# Side-chain replacements in a nanobody against a Thioclava oxidoreductase

The target is an oxidoreductase from Thioclava, possibly a single domain of it: MTQIVSKDGFVADQFADLERLAPEDYRPGAALALGPTADPGALAEQLSSAPLVEITVGGFGDGREFSIGALLRRQGYRGHLRACGPLLVDQFRALIRCGFDDIALPDEMAERQPEAQWRAVPFETGYRARLLNA

The starting nanobody (VHH) has 114 residues: QVQLVESGGGLVQAGGSLRLSCAASGSDLDPFMQGWYRQAPGKQRELVAAIFIDGLIIYADSVKGRFTLSRDNAKNTVYLQMNSLKPEDTAVYYCNVQTRNAYWGQGTQVTVSS

Modelled complex:
């Protein structure tokens, strides 16, 4: 089970009913599931038809999801971008700044970091948001 | 905010036709893709047909040659013409507008009796 965390707190998964497919099995309109070693440069065709890209993190502190996400956005991916895995509040804040829309947490991680802690991060235009998005 | 108004579903006999429509409205509308998904009971929601930002139209293999997606840009409305309907096309059909967020219509039931 996973919890979706956005700048608005815990939210329903808008894509809960979509199939998640790896690049080699991809069909247009499904969610594209990427691992931490994905090469966005090789995925132009899949990206053109994927409403959601989910990037599984390699583990605590790995950080490759940031590079993958940045490359996807630089290549013009305009869909929903999500990181999945054991992520901390500070990593969530950094991912949003890099162009991610939300994260998916395992339930046990979501229980350890209550929703109020996730909501404490200002993601709108304001003093703190401008410092984080510089 | 994007709002979607779907119409055109219903009950039809196999071999028949239906036309679905979906009018999109709202501010900040900048779709990556727009079209139709469907979901049969116990199944995942699957793409039926969509038009993408570059104008490409994609159809699911199961509907190619039978379904036609079209768009009226002036009305910001997509249409799905469904011909030669089969019982396996029975599903709830969802209009979709995809930006950074997914916007879904409330769904319209299509039932194809044998």
């Amino acid at each position: 089970m996973t919890q979706i965390v956005s700048k608005d707190g815990f939210v329903a998964d808008q894509f809960a009913d979509l199939e998640r497919l790896a690049p080699e099995d991809y069909r247009p309109g499904a969610a594209l599931a990427l691992g931490p070693t994905a090469d966005p440069g090789a995925l132009a065709e899949q990206l053109s038809s994927a409403p959601l890209v989910e990037i599984t993190v390699g583990g605590f502190g790995d950080g490759r999801e940031f590079s993958i996400g940045a490359l996807l956005r630089r290549q013009g991916y305009r869909g929903h971008l999500r990181a999945c895995g054991p992520l901390l509040v500070d990593q969530f804040r950094a991912l949003i700044r890099c162009g991610f829309d939300d994260i998916a947490l395992p339930d046990e991680m979501a229980e350890r970091q209550p929703e109020a802690q996730w909501r404490a991060v200002p993601f709108e235009t304001g003093y703190r948001a401008r410092l984080l998005n510089a | 905010q994007v709002q979607l108004v779907e119409s055109g579903g219903g009950l039809v006999q196999a071999g028949g036709s239906l036309r679905l429509s979906c009018a999109a409205s709202g501010s900040d509308l900048d779709p990556f893709m727009q079209g139709w998904y469907r979901q049969a009971p116990g199944k995942q929601r699957e793409l039926v047909a969509a038009i993408f930002i570059d104008g490409l139209i994609i159809y699911a293999d199961s509907v190619k040659g039978r379904f036609t997606l079209s768009r009226d840009n002036a009305k910001n409305t997509v249409y799905l013409q469904m011909n030669s309907l089969k019982p396996e096309d029975t599903a709830v059909y969802y209009c979709n507008v995809q930006t950074r967020n997914a916007y879904w219509g409330q769904g319209t039931q299509v039932t194809v009796s044998s």

Numbering runs sequentially along each chain, without an antibody scheme. All structures and binding effects here are computed estimates that only experiments could confirm.

The site is mostly loops. The binder's CDR1 lies against target Ser48 to Pro51 and Arg78, while CDR2 reaches Pro28, Ser48, Ser49 and Arg78. CDR3 spans a nonpolar patch at target Phe15 and Pro51 and a charged one around Arg73 and Asp101. The framework meets target Asp17 to Glu19, Pro28 and Gly29.

Each variant is built from and compared with the incumbent, the best design so far. Replacements are always in the binder.

## Ile58Val and Ala102Leu

Ile58Val with Ala102Leu scores far below the starting design. Originally, CDR2's Ile58 rests on target Pro28, while CDR3's Ala102 touches target Phe15 and hydrogen-bonds through its backbone to Gln14. The variant has no reliable placement on the target. Leucine might crowd Phe15, or valine might offer too little surface; this pair cannot distinguish the two.

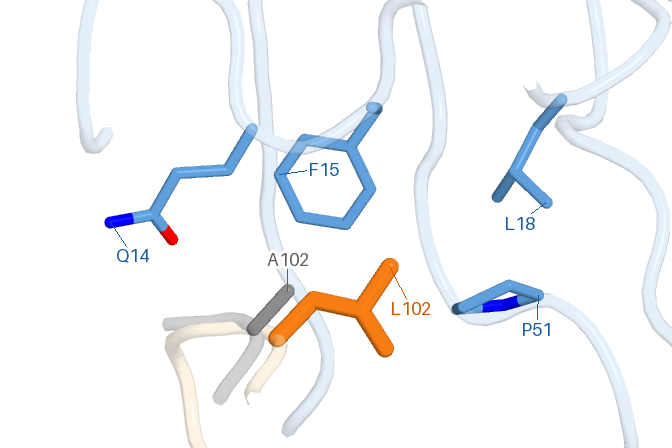
Ala102Leu beside target Gln14, Phe15, Leu18 and Pro51, with the old side chain gray, the new one orange and target residues blue. Throughout, dashed lines are the polar contacts of just the one model drawn; some don't hold up in repeat predictions, and the text doesn't count them.

## Asp30Arg and Ile58Val

The calculation strongly disfavors Asp30Arg with Ile58Val. In the incumbent, CDR1's Asp30 forms a salt bridge with target Arg78. Arginine would put two positive charges together, a plausible cost, but the variant's pose is uncertain and the side chain facing target Pro28 also changes.

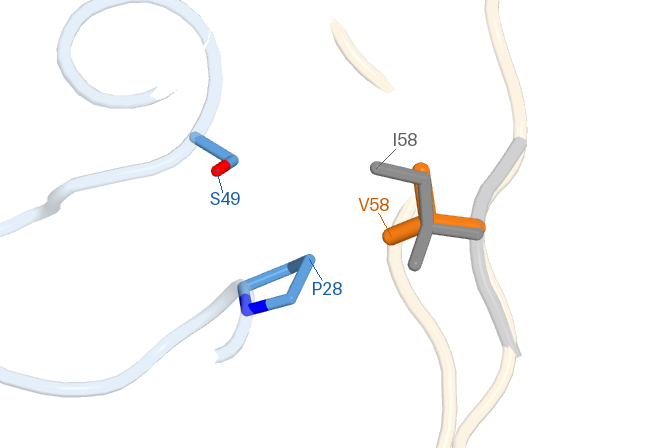
Ile58Val near target Pro28 and Ser49, with the variant laid onto the earlier design's pose.

## Arg100Tyr

Arg100Tyr alone falls far below the incumbent. This CDR3 arginine makes a salt bridge with target Asp101, a hydrogen bond to the backbone of Gly99, and another from its own backbone to His80. It also lies against target Arg73, despite their like charges. Tyrosine removes that repulsion but yields no dependable complex, suggesting that arginine's polar contacts and flexible shape matter more.

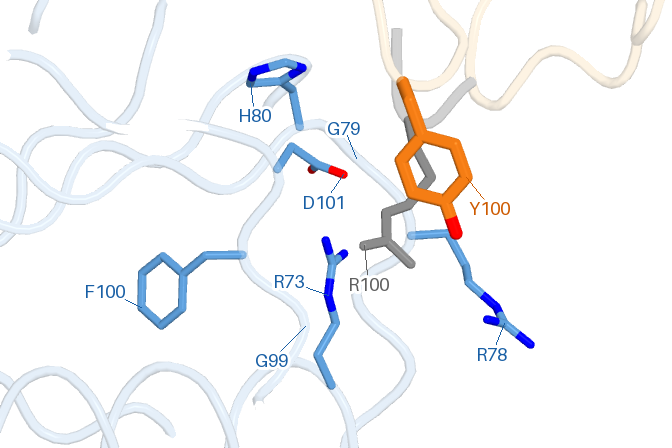
Arg100Tyr among target Arg73, His80, Gly99 and Asp101.

## Ile58Val

By itself, Ile58Val is favored and becomes the incumbent. Valine keeps a branched, nonpolar side chain against the ring of target Pro28 with one carbon fewer. That retained contact does not explain the gain. The result does, however, point to Ala102Leu and Asp30Arg as the damaging partners in the earlier pairs.

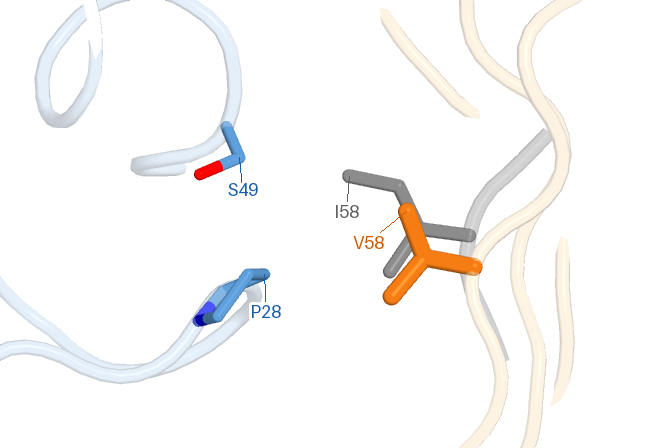
Ile58Val beside target Pro28 and Ser49.

## Phe32Ile and Arg100Pro

Combining Phe32Ile and Arg100Pro is heavily disfavored. CDR1's Phe32 covers target Ser48, Ser49 and Ala50 in the incumbent, and isoleucine lacks its broad, flat face. Proline cannot form the salt bridge with target Asp101, and it restricts the backbone and removes its amide hydrogen. Either change could explain why no convincing pose emerges.

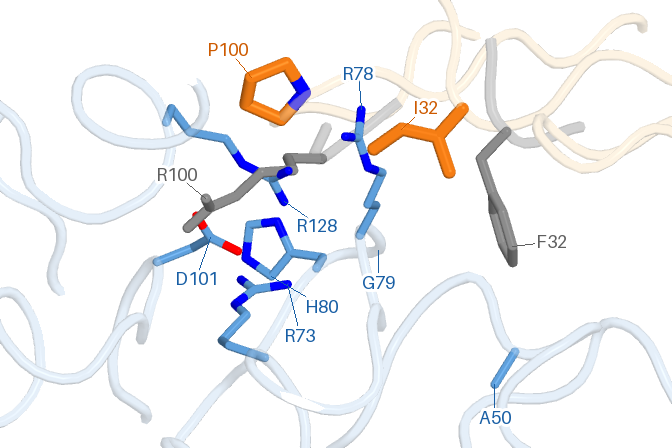
Arg100Pro and Phe32Ile with target Ala50, Arg73, Arg78, His80 and Asp101.

## Phe32Gln and Val58Arg

Phe32Gln with Val58Arg scores far below the incumbent. Two nonpolar contacts are at stake: binder Phe32 on target Ser48 to Ala50, and binder Val58 on target Pro28. Burying an amide or a charge without a partner is generally costly, although the new arrangement is too uncertain to show whether that happens here.

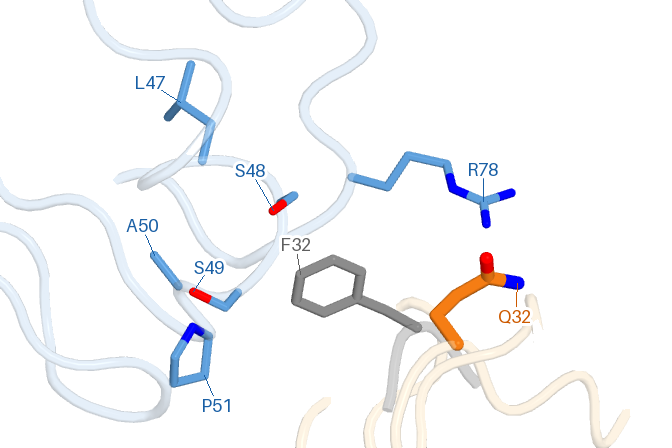
Phe32Gln near target Ser48, Ser49, Ala50 and Arg78, superimposed on the earlier design's pose.

## Thr99Ser

Thr99Ser scores about level with the incumbent and is not kept. Both threonine and serine at this CDR3 position only graze target Arg78, Gly79 and His80, so the lost methyl group appears to contribute little.

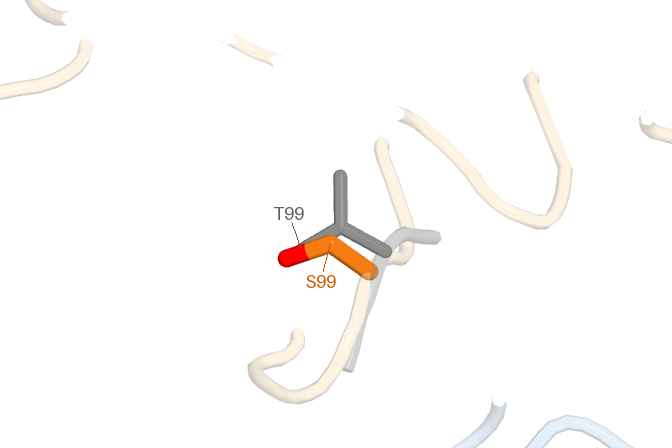
Thr99Ser, with no target residue close enough to be drawn.

## Gln98Tyr and Arg100Asn

Together, Gln98Tyr and Arg100Asn are strongly disfavored by the calculation. CDR3's Gln98 lies against target Phe15 and Pro51 and hydrogen-bonds to the Pro51 backbone. Tyrosine may be too bulky there, while neutral asparagine gives up the salt bridge to target Asp101. With no trustworthy pose and two changes, the blame cannot be divided.

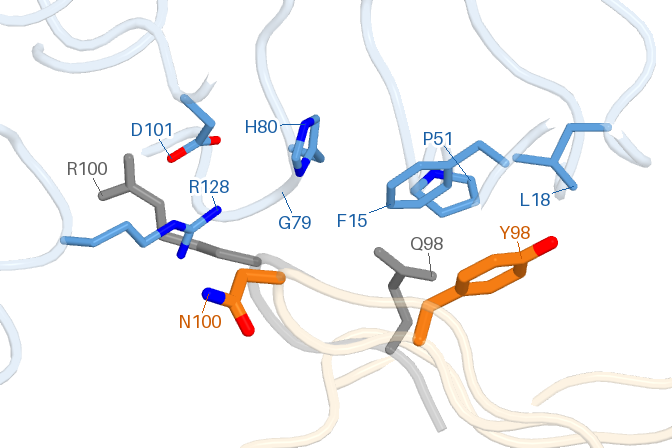
Arg100Asn and Gln98Tyr with target Phe15, Pro51, His80 and Asp101.

## Val58Ile and Ala102Met

The variant carrying Val58Ile and Ala102Met lands far below the incumbent. Restoring isoleucine undoes an earlier gain and makes this simply the starting design plus Met102. The start has a defined pose and this variant does not, which implicates methionine. As with leucine, a larger side chain may not fit beside target Phe15.

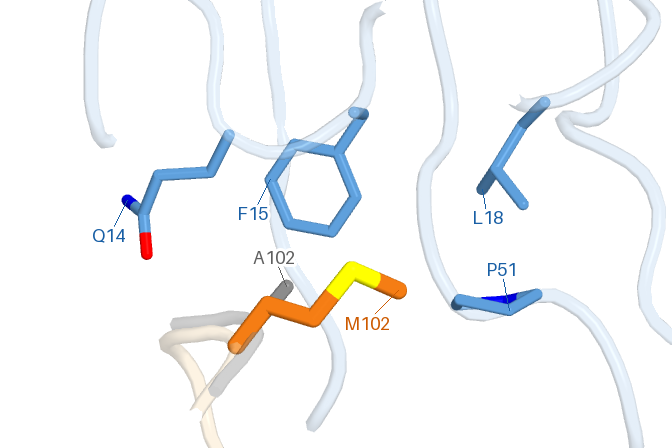
Ala102Met beside target Gln14, Phe15, Leu18 and Pro51.

## Gln98Ile and Arg100Leu

The calculation disfavors Gln98Ile with Arg100Leu by a wide margin. These hydrocarbon side chains cannot reproduce the hydrogen bonds to the backbones of target Pro51 and Gly99, or the salt bridge to Asp101. Added hydrophobicity seems a poor substitute, and the binder's placement is unresolved.

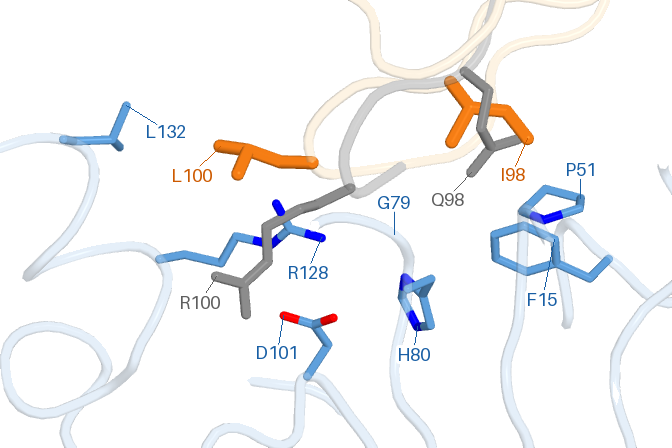
Arg100Leu and Gln98Ile near target Phe15, Pro51, His80 and Asp101.

## Phe32Trp and Arg100Lys

Phe32Trp with Arg100Lys roughly ties, so the incumbent stays. The larger tryptophan ring keeps target Ser49 and Ala50, leaves Ser48, and reaches Pro51, Arg78 and Gly79. Lysine retains the backbone hydrogen bond to target His80 and stays near Arg73. It still touches Asp101, but loses the salt bridge and the Gly99 hydrogen bond. Both conservative replacements may be tolerated, or a gain at one may offset a loss at the other.

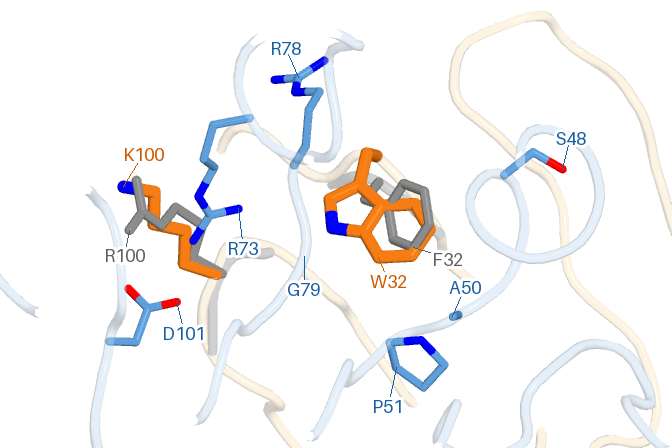
Phe32Trp and Arg100Lys with target Ala50, Pro51, Arg73, Arg78 and Asp101.

## Met33Ile and Arg100Tyr

Pairing Met33Ile with Arg100Tyr scores far below the incumbent. CDR1's Met33 only brushes target Pro51 beforehand, and the variant cannot be placed reliably. Tyrosine, which forfeits the salt bridge to target Asp101, already causes a large drop alone, so little can be learned about Ile33.

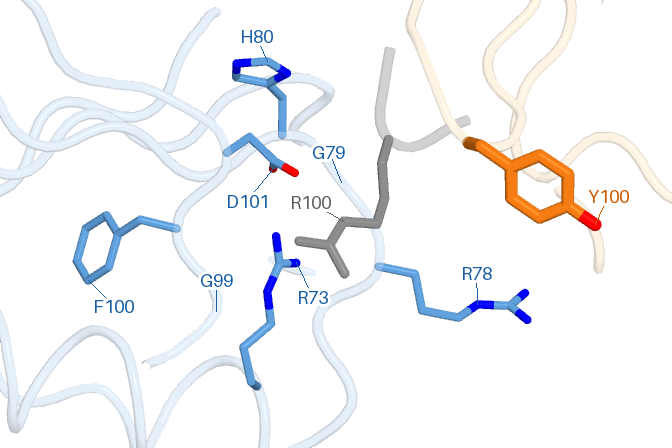
Arg100Tyr among target Arg73, His80, Gly99 and Asp101, overlaid on the earlier design's pose.

## Phe32Asn and Arg100Tyr

Phe32Asn with Arg100Tyr is also heavily disfavored. Asparagine removes the ring covering target Ser48 to Ala50, and no clear pose remains. Because Tyr100 could account for the whole drop, the cost of asparagine is unknown.

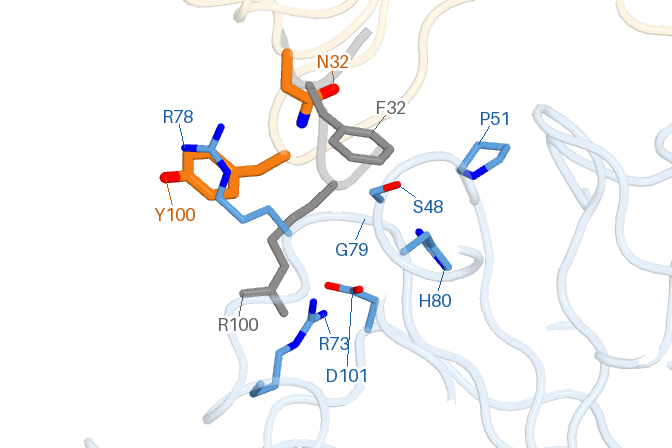
Arg100Tyr and Phe32Asn near target Ser48, Pro51, Arg78 and Asp101, laid onto the earlier design's pose.

## Pro31Ala and Gln98Thr

Pro31Ala with Gln98Thr scores above the incumbent, and both are carried forward alongside Val58. Threonine still meets target Phe15 and Pro51 but loses the hydrogen bond to the Pro51 backbone. Position 31 in CDR1 makes no persistent target contact before or after, yet its neighbor Phe32 gains one with target Tyr77. Removing proline may let the loop settle differently, though neither replacement is tested alone.

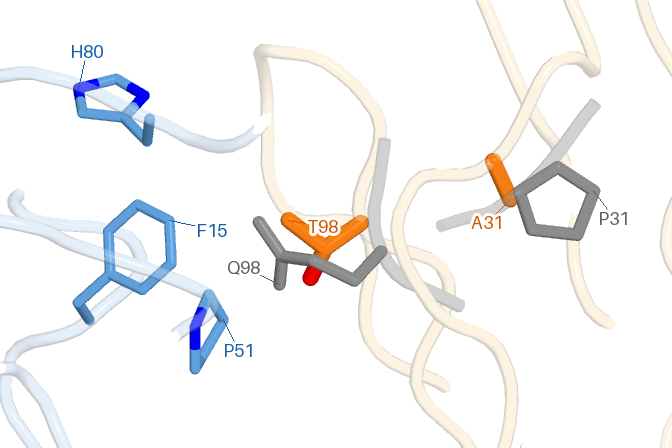
Gln98Thr and Pro31Ala with target Phe15, Pro51 and His80.

## Phe52Val and Thr98Gln

The calculation favors Phe52Val with Thr98Gln, making this the new incumbent. In CDR2, valine maintains phenylalanine's contact with target Ser49, suggesting that a ring is unnecessary there. Restored glutamine keeps target Phe15 and Pro51 and recovers the hydrogen bond to the Pro51 backbone. Elsewhere, target Ser49 trades contact with binder Phe32 for binder Met33, and binder Arg45 gains target Leu18. The improvement could come from the hydrogen bond, the repacking or both.

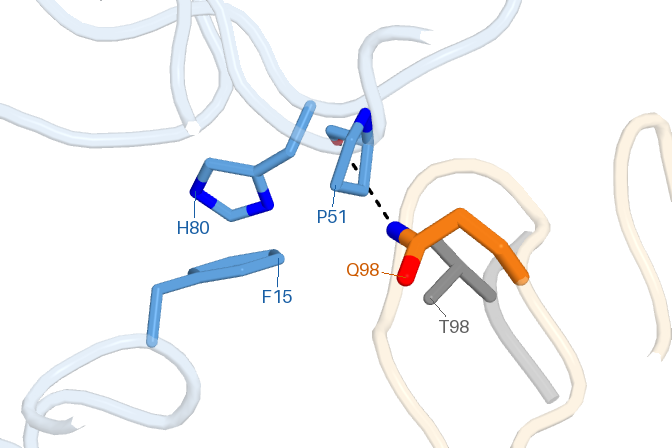
Thr98Gln beside target Phe15, Pro51 and His80.

## Thr99Ile and Arg100Asn

Thr99Ile with Arg100Asn scores below the incumbent and is dropped. Isoleucine skims target Arg78 and Gly79, losing the faint contact with His80. Asparagine keeps the backbone hydrogen bond to target His80 and hydrogen-bonds to Asp101, but the salt bridge, Gly99 bond and Arg73 contact disappear. A pose is thus possible without a positive charge at position 100, though those lost contacts probably contribute to the decline.

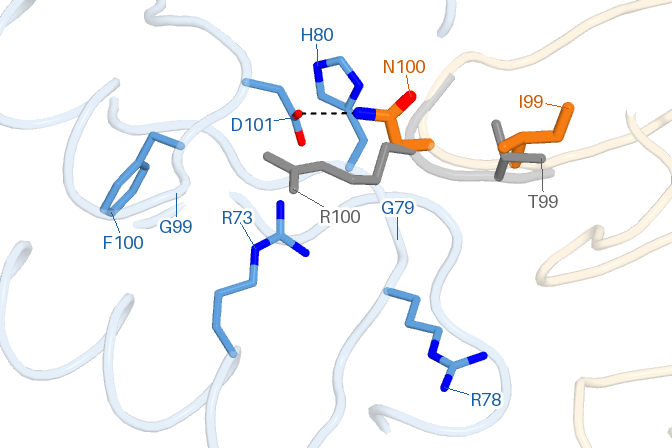
Arg100Asn and Thr99Ile among target Arg73, Arg78, His80, Gly99 and Asp101.

## Pro31Ala, Phe52Val and Ile58Val together

The best design overall carries these three replacements and scores far above the start: QVQLVESGGGLVQAGGSLRLSCAASGSDLDAFMQGWYRQAPGKQRELVAAIVIDGLIVYADSVKGRFTLSRDNAKNTVYLQMNSLKPEDTAVYYCNVQTRNAYWGQGTQVTVSS

Its interface is predicted with confidence.

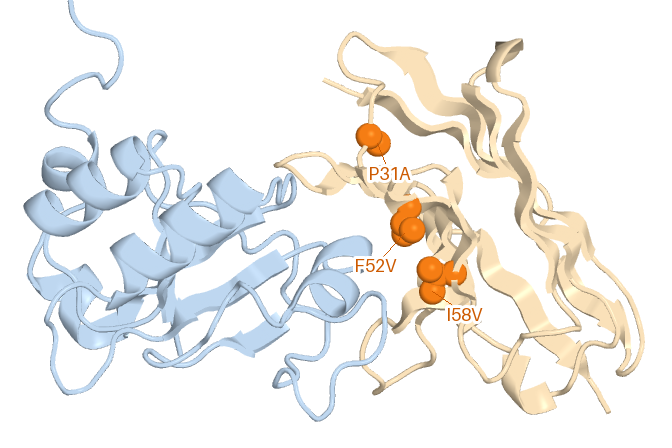
The whole final complex, with the target pale blue, the binder pale orange and side chains that differ from the start as orange spheres.

## What this target wants from a binder

In CDR3, the predictions favor Arg100, whose long, positive side chain reaches target Asp101 and the Gly99 backbone. Only lysine, paired with Trp32, holds level. Position 98 lies on target Phe15 and Pro51, where glutamine adds a hydrogen bond and threonine also appears in a favored variant. Position 102 seems to need a small residue such as alanine.

In CDR1, every favored or level variant keeps an aromatic residue at 32, although that position is never changed alone. In CDR2, compact, nonpolar valine at 58 suits target Pro28. Ala31 and Val52 are supported only in combinations. The framework also carries the modelled interface, with binder Tyr37 and Leu47 on target Gly29, binder Arg45 salt-bridged to target Asp17, and binder Trp104 hydrogen-bonded to target Gln14, but these positions remain untested.

The predictions argue against bulk at 102, arginine at 30 near target Arg78, and uncharged residues at 100, most clearly tyrosine.